Engineer: The target is the hydrogenase maturation protease from Synechococcales.

Target sequence: MSTPEAPRRDLLIGWGNALREDDGVGRAIAAEVEGWGLANLCVIERTQLTPELAPELAAARRVLFVDAAAEAAAGSDGWRLEPLLPPASGPAELFSHHTSAGGLLQLANTLYGRRPPAWQLLVTAHGMGLSTELTPATKALLPELLAAVRRWCSGDA

Starting minibinder sequence: HKNFTPGYNAERQVLLEYIGERVFELIDFLVNWQALKEEYPEAVQAGTEAAIAEVQEFLRQARENEFSDRNIEPLEVLLARLQGLLAEIRAMQ

Modelled complex:
């Protein structure tokens, strides 16, 4: 091995409220992906994105956030995997903070000196009732969602 | 037992989440203030001073509520960055 230091690992953060049906889909996907045992992937589950994650973001090779979203945000297929691009320079960057993932990336960059290349996988929430179970519609999507994550892990994003 | 109430862990979680949201907002302000410090030095100075006081209060609360070092560290780093900006602005004047 020619490098003295291990390469950075990919990071997947599945987040949301696991007690609110499909709002827990990001955590459900993260749990399944952790079971794949990929050596170059670190998997984190959280209810909410909070500042203590920023050093791990700054250290990651790439990051994928997995989260529930409203139907309009996730598109006609019921999910969307897309890059989270840095905001444009100037005052328009103020709007990057209105999402928790955007705020965390900004924090990683500003305080820890690095913003990793980032993606988000947004999944339509079909229900947010008080239950630990995903709705049947979201359960039916899990094979597609896991395939999308596997493509991302292999670099095909 | 003086600060302990029923639901202590739930109250700590609410505080942690609130502080996190405020940190995300203060980061945006810090970035904007870095860009505006030459054009609006007095406004940036005032904002920075208020943010320092706010982060110092968050640190006091986080320590009082026994938050972990991982949760305290971003506040300490943010405070140092705000103090550096304030020193820079004062040196400009």
């Amino acid at each position: 091995m020619s490098t003295p230091e291990a390469p950075r690992r990919d990071l997947l953060i599945g987040w949301g409220n696991a007690l609110r049906e499909d709002d827990g889909v990001g955590r459900a996907i993260a749990a399944e992906v952790e079971g794949w045992g990929l050596a170059n992937l670190c998997v984190i589950e959280r209810t909410q994105l909070t500042p203590e994650l920023a050093p791990e973001l700054a250290a990651a090779r790439r990051v994928l956030f997995v989260d529930a979203a409203a139907e309009a945000a996730a598109g006609s297929d019921g999910w969307r995997l897309e890059p989270l691009l840095p905001p444009a320079s100037g005052p328009a960057e103020l709007f990057s903070h209105h999402t928790s993932a955007g705020g965390l990336l900004q924090l990683a960059n500003t305080l820890y000196g690095r913003r990793p290349p980032a993606w988000q996988l947004l999944v339509t929430a079909h229900g947010m009732g008080l239950s630990t179970e995903l709705t049947p519609a979201t359960k039916a999507l899990l094979p597609e969602l896991l395939a999308a994550v596997r493509r991302w892990c292999s670099g095909d994003a | 037992h003086k600060n302990f109430t029923p639901g202590y862990n739930a109250e700590r979680q609410v505080l942690l989440e609130y502080i996190g949201e405020r940190v995300f907002e203060l980061i945006d302000f810090l970035v904007n203030w870095q860009a505006l410090k030459e054009e609006y030095p007095e406004a940036v100075q005032a904002g920075t001073e208020a943010a320092i006081a706010e982060v110092q209060e968050f640190l006091r609360q986080a320590r009082e509520n026994e938050f972990s070092d991982r949760n305290i560290e971003p506040l300490e780093v943010l405070l140092a960055r705000l103090q550096g900006l304030l020193a820079e602005i004062r040196a400009m004047q």

Analyst: All structures and binding effects discussed here are predicted by computation, and none is measured in an experiment.

Engineer: The first round is Phe24Tyr, in the binder's first helix. What happens?

Analyst: The modelled interaction gets much weaker. Phe24 nestles among the target's Leu49, Thr50, Pro51, Gly103, Leu104 and Leu107, whereas the tyrosine variant has no reliable placement on the target. Tyrosine adds only a hydroxyl, so this largely nonpolar pocket probably lacks the room or a hydrogen-bond partner for it. Phe24 stays.

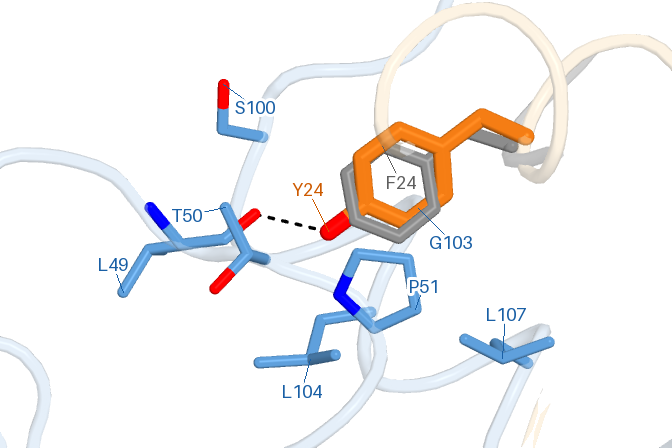
Phe24Tyr, with the old side chain in gray, the new one in orange, and target residues including Pro51, Leu104 and Leu107 in blue. The close-ups each come from a single predicted structure, whose polar contacts are dashed; the text counts only contacts that most of the models share.

Engineer: What about Arg81Gly, in the binder's third helix?

Analyst: It weakens the modelled interaction greatly. Arg81 hydrogen-bonds to the backbone of target Thr110 and lies against Leu111; with glycine, no convincing complex emerges. Glycine has no side chain to make those contacts and also tends to loosen helices, and either effect could matter. The arginine is kept.

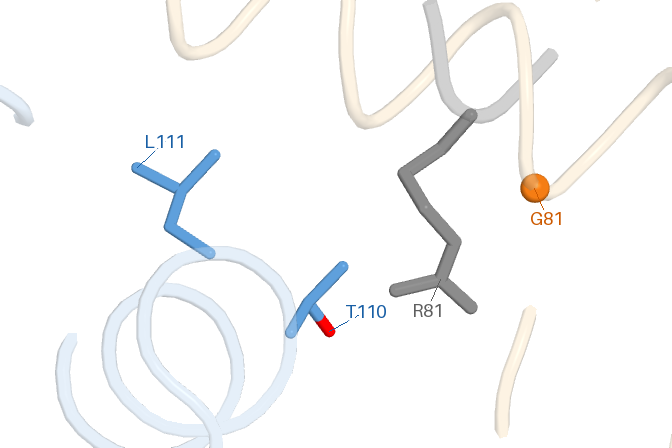
Arg81Gly beside target Thr110 and Leu111.

Engineer: How does Val31Thr, in the first helix, fare?

Analyst: The modelled interaction is far weaker, so valine remains. Val31 only grazes target Gln106 and Thr110, yet the threonine variant cannot be placed with confidence. Threonine is similar in shape but trades a methyl for a hydroxyl, suggesting that nonpolar character matters here. Such light contacts don't explain the size of the loss.

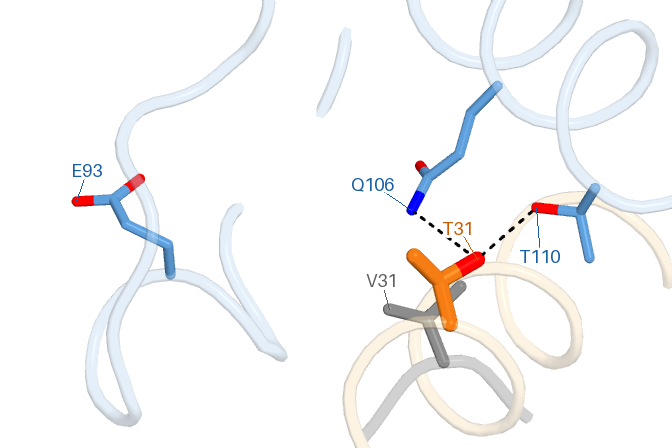
Val31Thr with target Glu93, Gln106 and Thr110.

Engineer: And Pro74Phe, in the third helix?

Analyst: The modelled interaction stays about the same. Pro74 rests on target Pro51, and phenylalanine reaches Glu52 and Leu111 as well. Elsewhere, binder Asn71 gains target Glu52, binder Ile27 trades Thr110 and Leu111 for Gly103, and binder Val77 loses Leu111. The gains and losses may cancel, and the mutation is not carried forward.

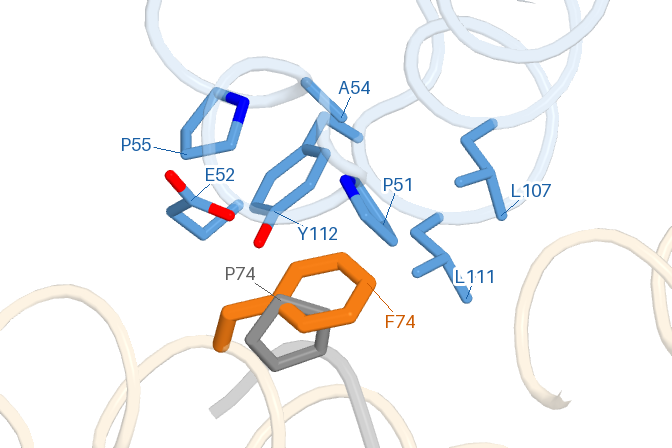
Pro74Phe among target residues including Pro51, Glu52 and Leu111.

Engineer: What does Leu78Asp do, one turn along that helix?

Analyst: It makes the modelled interaction much weaker. Leu78 meets target Leu111, one hydrocarbon side chain against another, while the aspartate variant finds no dependable binding position. A short, charged side chain is probably costly to remove from water against a leucine that offers no polar partner. Leu78 is retained.

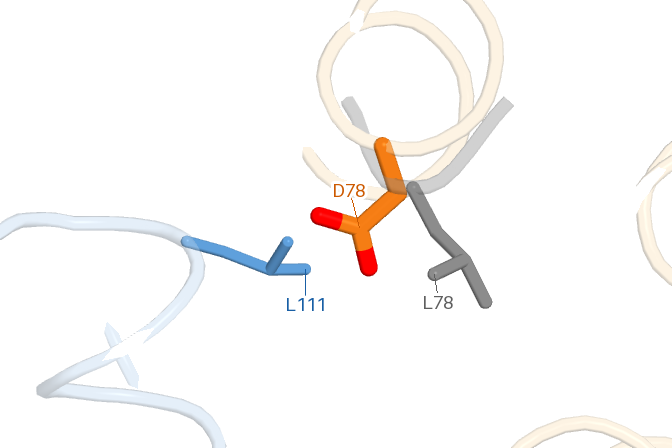
Leu78Asp near target Leu111, with the variant overlaid on the earlier design's pose.

Engineer: Next is Gly20His, in the first helix. How does it compare?

Analyst: The modelled interaction gets much stronger, and this becomes the best design so far. Gly20 hardly reaches target Pro51, but histidine lies against both Thr50 and Pro51. Binder Leu30 also gains a contact with target Thr110, while binder Glu17 loses one with Gln48. The ring plausibly fills space that glycine leaves empty, offering a flat face to the proline. Replacing glycine may also steady the helix.

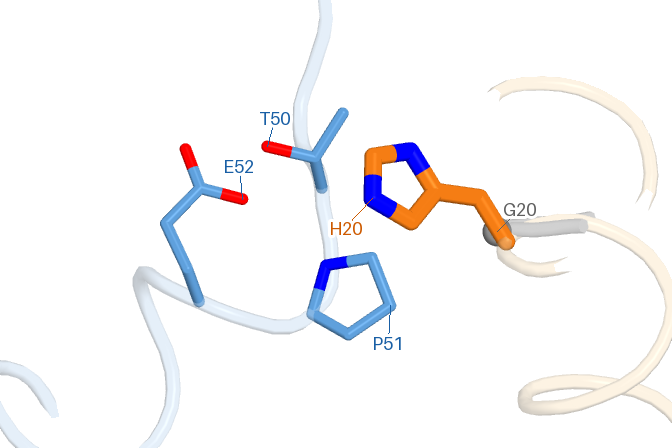
Gly20His with target Thr50, Pro51 and Glu52.

Engineer: With His20 carried forward, what comes of Leu78Ser?

Analyst: A far weaker modelled interaction, so leucine stays. The complex becomes uncertain once the leucine facing target Leu111 is replaced. Serine is uncharged, so charge alone is unlikely to explain the aspartate result. Both are short and polar, which points to the loss of hydrophobic bulk as the shared cause.

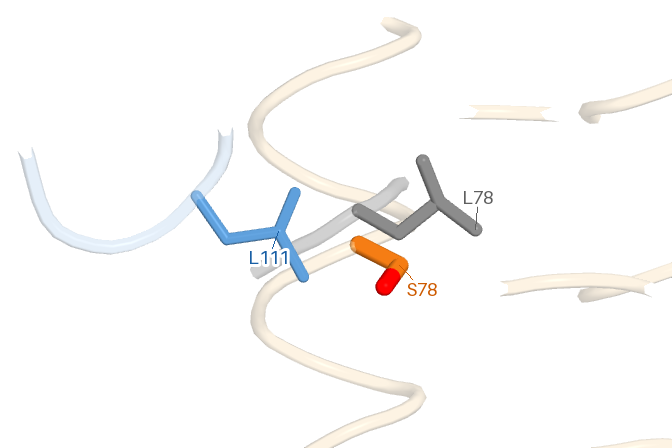
Leu78Ser near target Leu111, with the variant superimposed on the earlier design's pose.

Engineer: What about Ile27Leu, in the first helix?

Analyst: The modelled interaction weakens sharply, and the mutation is dropped. Ile27 sits against target Gln106, Leu107, Thr110 and Leu111, but leucine yields no trustworthy arrangement of the two proteins. These residues match in size and are similarly hydrophobic, so shape is the likely issue. Leucine branches farther from the backbone, where it may crowd the target helix.

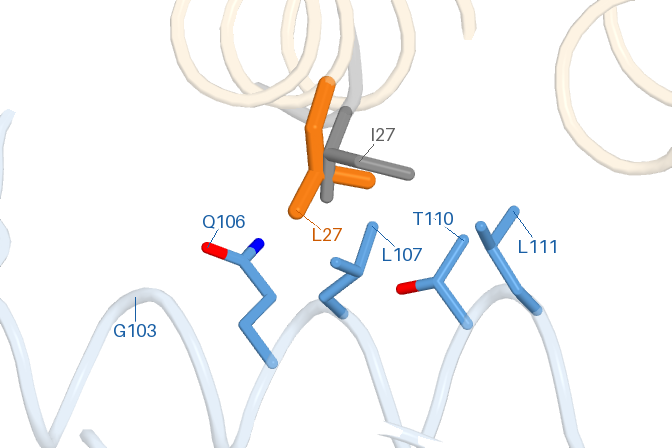
Ile27Leu facing target Gly103, Gln106, Leu107, Thr110 and Leu111.

Engineer: How does Asn32Trp, farther along that helix, turn out?

Analyst: The modelled interaction is much weaker than for the best design so far. Asn32 touches target Leu94. Tryptophan contacts Pro91 and Phe95 instead, and binder Val31 picks up Leu94. These hydrophobic pairings look reasonable and don't explain the loss, though the large ring may disturb how the helix sits. Asn32 stays.

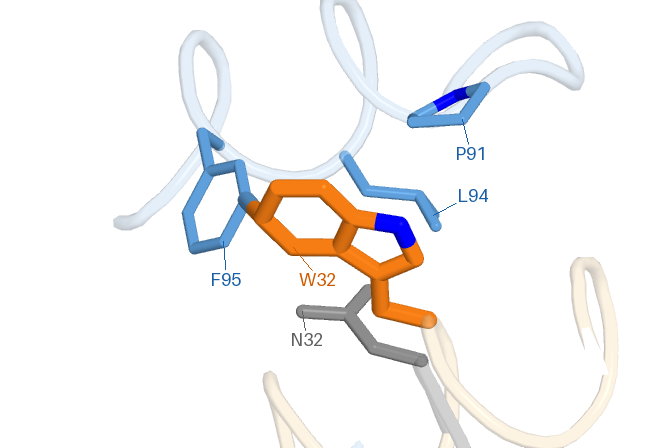
Asn32Trp with target Pro91, Leu94 and Phe95.

Engineer: And Asp28Leu, one turn earlier?

Analyst: The modelled interaction gets weaker, so aspartate is kept. Asp28 brushes target His98 and Gln106, whereas leucine leans on Leu94 and Phe95. Binder Val31 shifts from Gln106 to Leu94, and binder Asn32 gains Pro91 and Phe95. As in the previous round, more contact with that patch brings no benefit. A polar side chain near target Gln106 may be worth more.

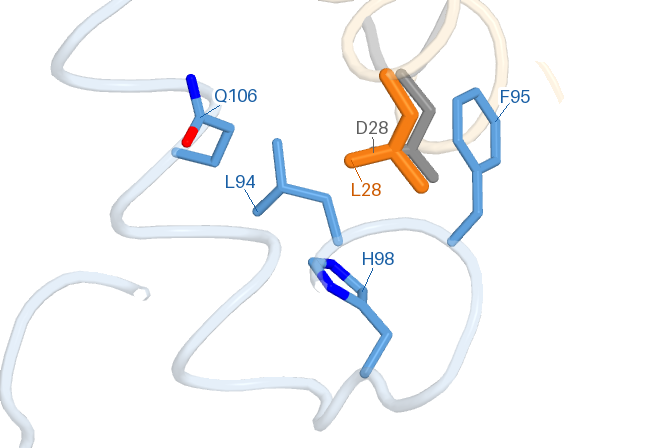
Asp28Leu with target Leu94, Phe95, His98 and Gln106.

Engineer: Back at binder position 27, what does Ile27Ala do?

Analyst: It strengthens the modelled interaction and joins His20 in the best design so far. Isoleucine presses against target Gln106, Leu107, Thr110 and Leu111, while alanine just skims Leu107 and Thr110. Its neighbours adjust: binder Val23 gains Leu107, and binder Val31 moves from Gln106 to Thr110. Together with the leucine result, this suggests a tight spot where isoleucine is tolerated, leucine fits poorly, and a small side chain lets the helix settle. Alanine's preference for helices may help too.

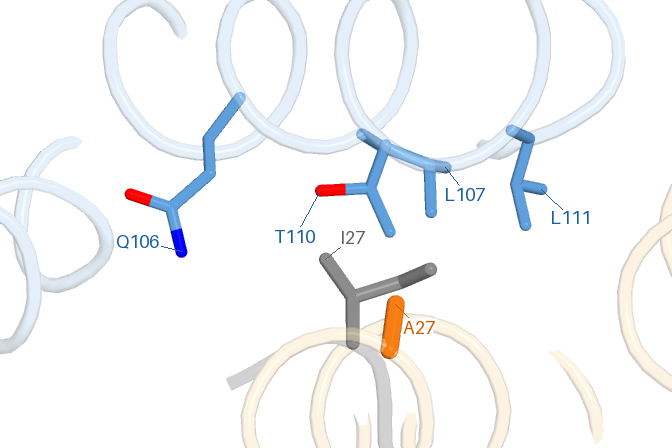
Ile27Ala opposite target Gln106, Leu107, Thr110 and Leu111.

Engineer: On that design, what follows from Val23Ile, in the same helix?

Analyst: The modelled interaction is essentially unchanged. Both side chains contact target Pro51 and Leu107, and both are hydrophobic and branched near the backbone. The extra carbon seems to fit without reaching anything new, so Val23 remains.

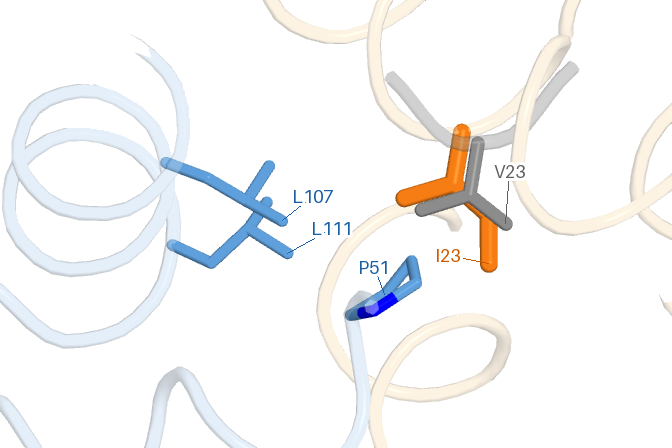
Val23Ile beside target Pro51, Leu107 and Leu111.

Engineer: What about Val77Lys, in the third helix?

Analyst: The modelled interaction holds about level. Lysine keeps valine's contacts with target Leu111 and Tyr112, and binder Glu73 gains a hydrogen bond to Tyr112. Lysine's hydrocarbon stem can probably stand in for valine while its charged tip stays in water. With no clear gain, Val77 is kept.

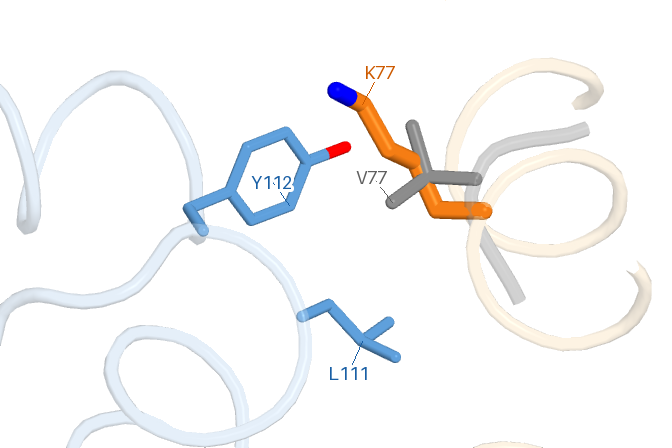
Val77Lys next to target Leu111 and Tyr112.

Engineer: How does Phe24Glu, in the first helix, compare?

Analyst: The modelled interaction becomes far weaker. In the best design so far, Phe24 is surrounded by target Thr50, Pro51, Gly103, Leu104 and Leu107; with glutamate, the binder's position is unresolved. The mutation removes the ring and would put a charge in a mostly nonpolar pocket. Like tyrosine, it suggests that polar groups are unwelcome there. Phenylalanine stays.

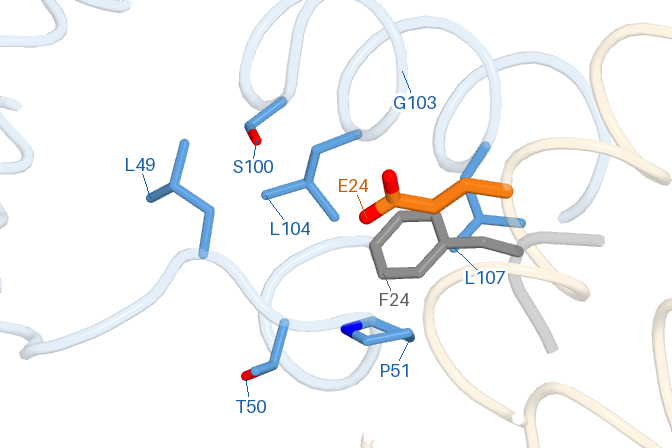
Phe24Glu among target residues including Thr50, Pro51, Leu104 and Leu107.

Engineer: And Lys2Tyr, in a loop at the binder's N-terminus?

Analyst: There is no real change in the modelled interaction. Neither residue makes a lasting contact with the target, which is probably why the swap matters so little. It is not adopted.

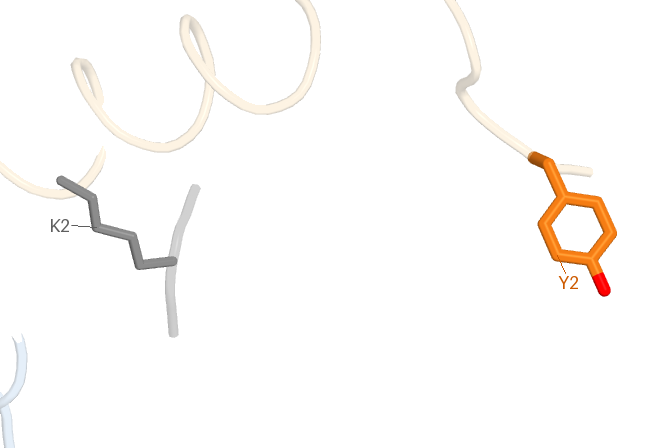
Lys2Tyr, with the old binder overlaid on the new pose and no target residue near enough to draw.

Engineer: Which design is best overall?

Analyst: The one carrying Gly20His+Ile27Ala. Its modelled interaction is much stronger than the starting design's, and its interface is predicted with confidence.

Final sequence: HKNFTPGYNAERQVLLEYIHERVFELADFLVNWQALKEEYPEAVQAGTEAAIAEVQEFLRQARENEFSDRNIEPLEVLLARLQGLLAEIRAMQ

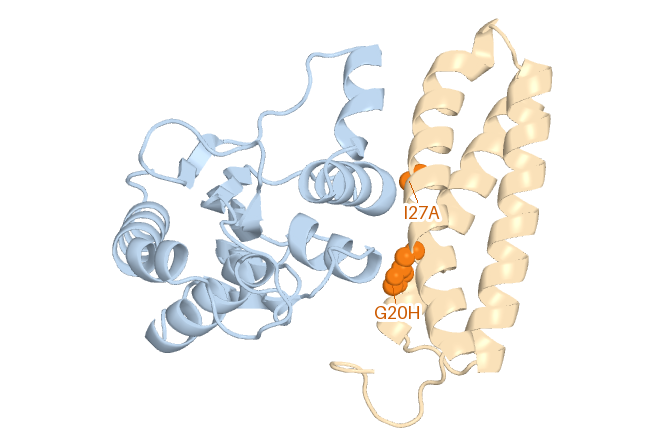
The final complex, with the target in pale blue, the binder in pale orange, and the Gly20His+Ile27Ala side chains as orange spheres.

Engineer: So what does this target want from a binder?

Analyst: The predictions favor two helices covering the largely hydrophobic surface around target Pro51, Leu104, Leu107 and Leu111. On the binder's first helix, they favor phenylalanine in the pocket at position 24, histidine at 20 against target Thr50 and Pro51, and a small alanine at 27. Valine or isoleucine serves at 23, and valine suits 31. Polar residues are preferred at the edge, where in the final design binder Asp28 hydrogen-bonds to target Gln106 and binder Asn32 touches Leu94.

On the third helix, they favor a hydrophobic Leu78 against target Leu111. Arginine is much preferred to glycine at 81, although it is not among the final design's main contacts. Binder positions 74 and 77 contact the target but are more forgiving, accepting phenylalanine and lysine respectively.

The predictions argue against polar or charged replacements at binder positions 24 and 78, threonine at 31, leucine at 27, and large hydrophobic residues at 28 or 32. Across these variants, predicted binding appears to depend more on how well each side chain fits than on how much of the target it touches.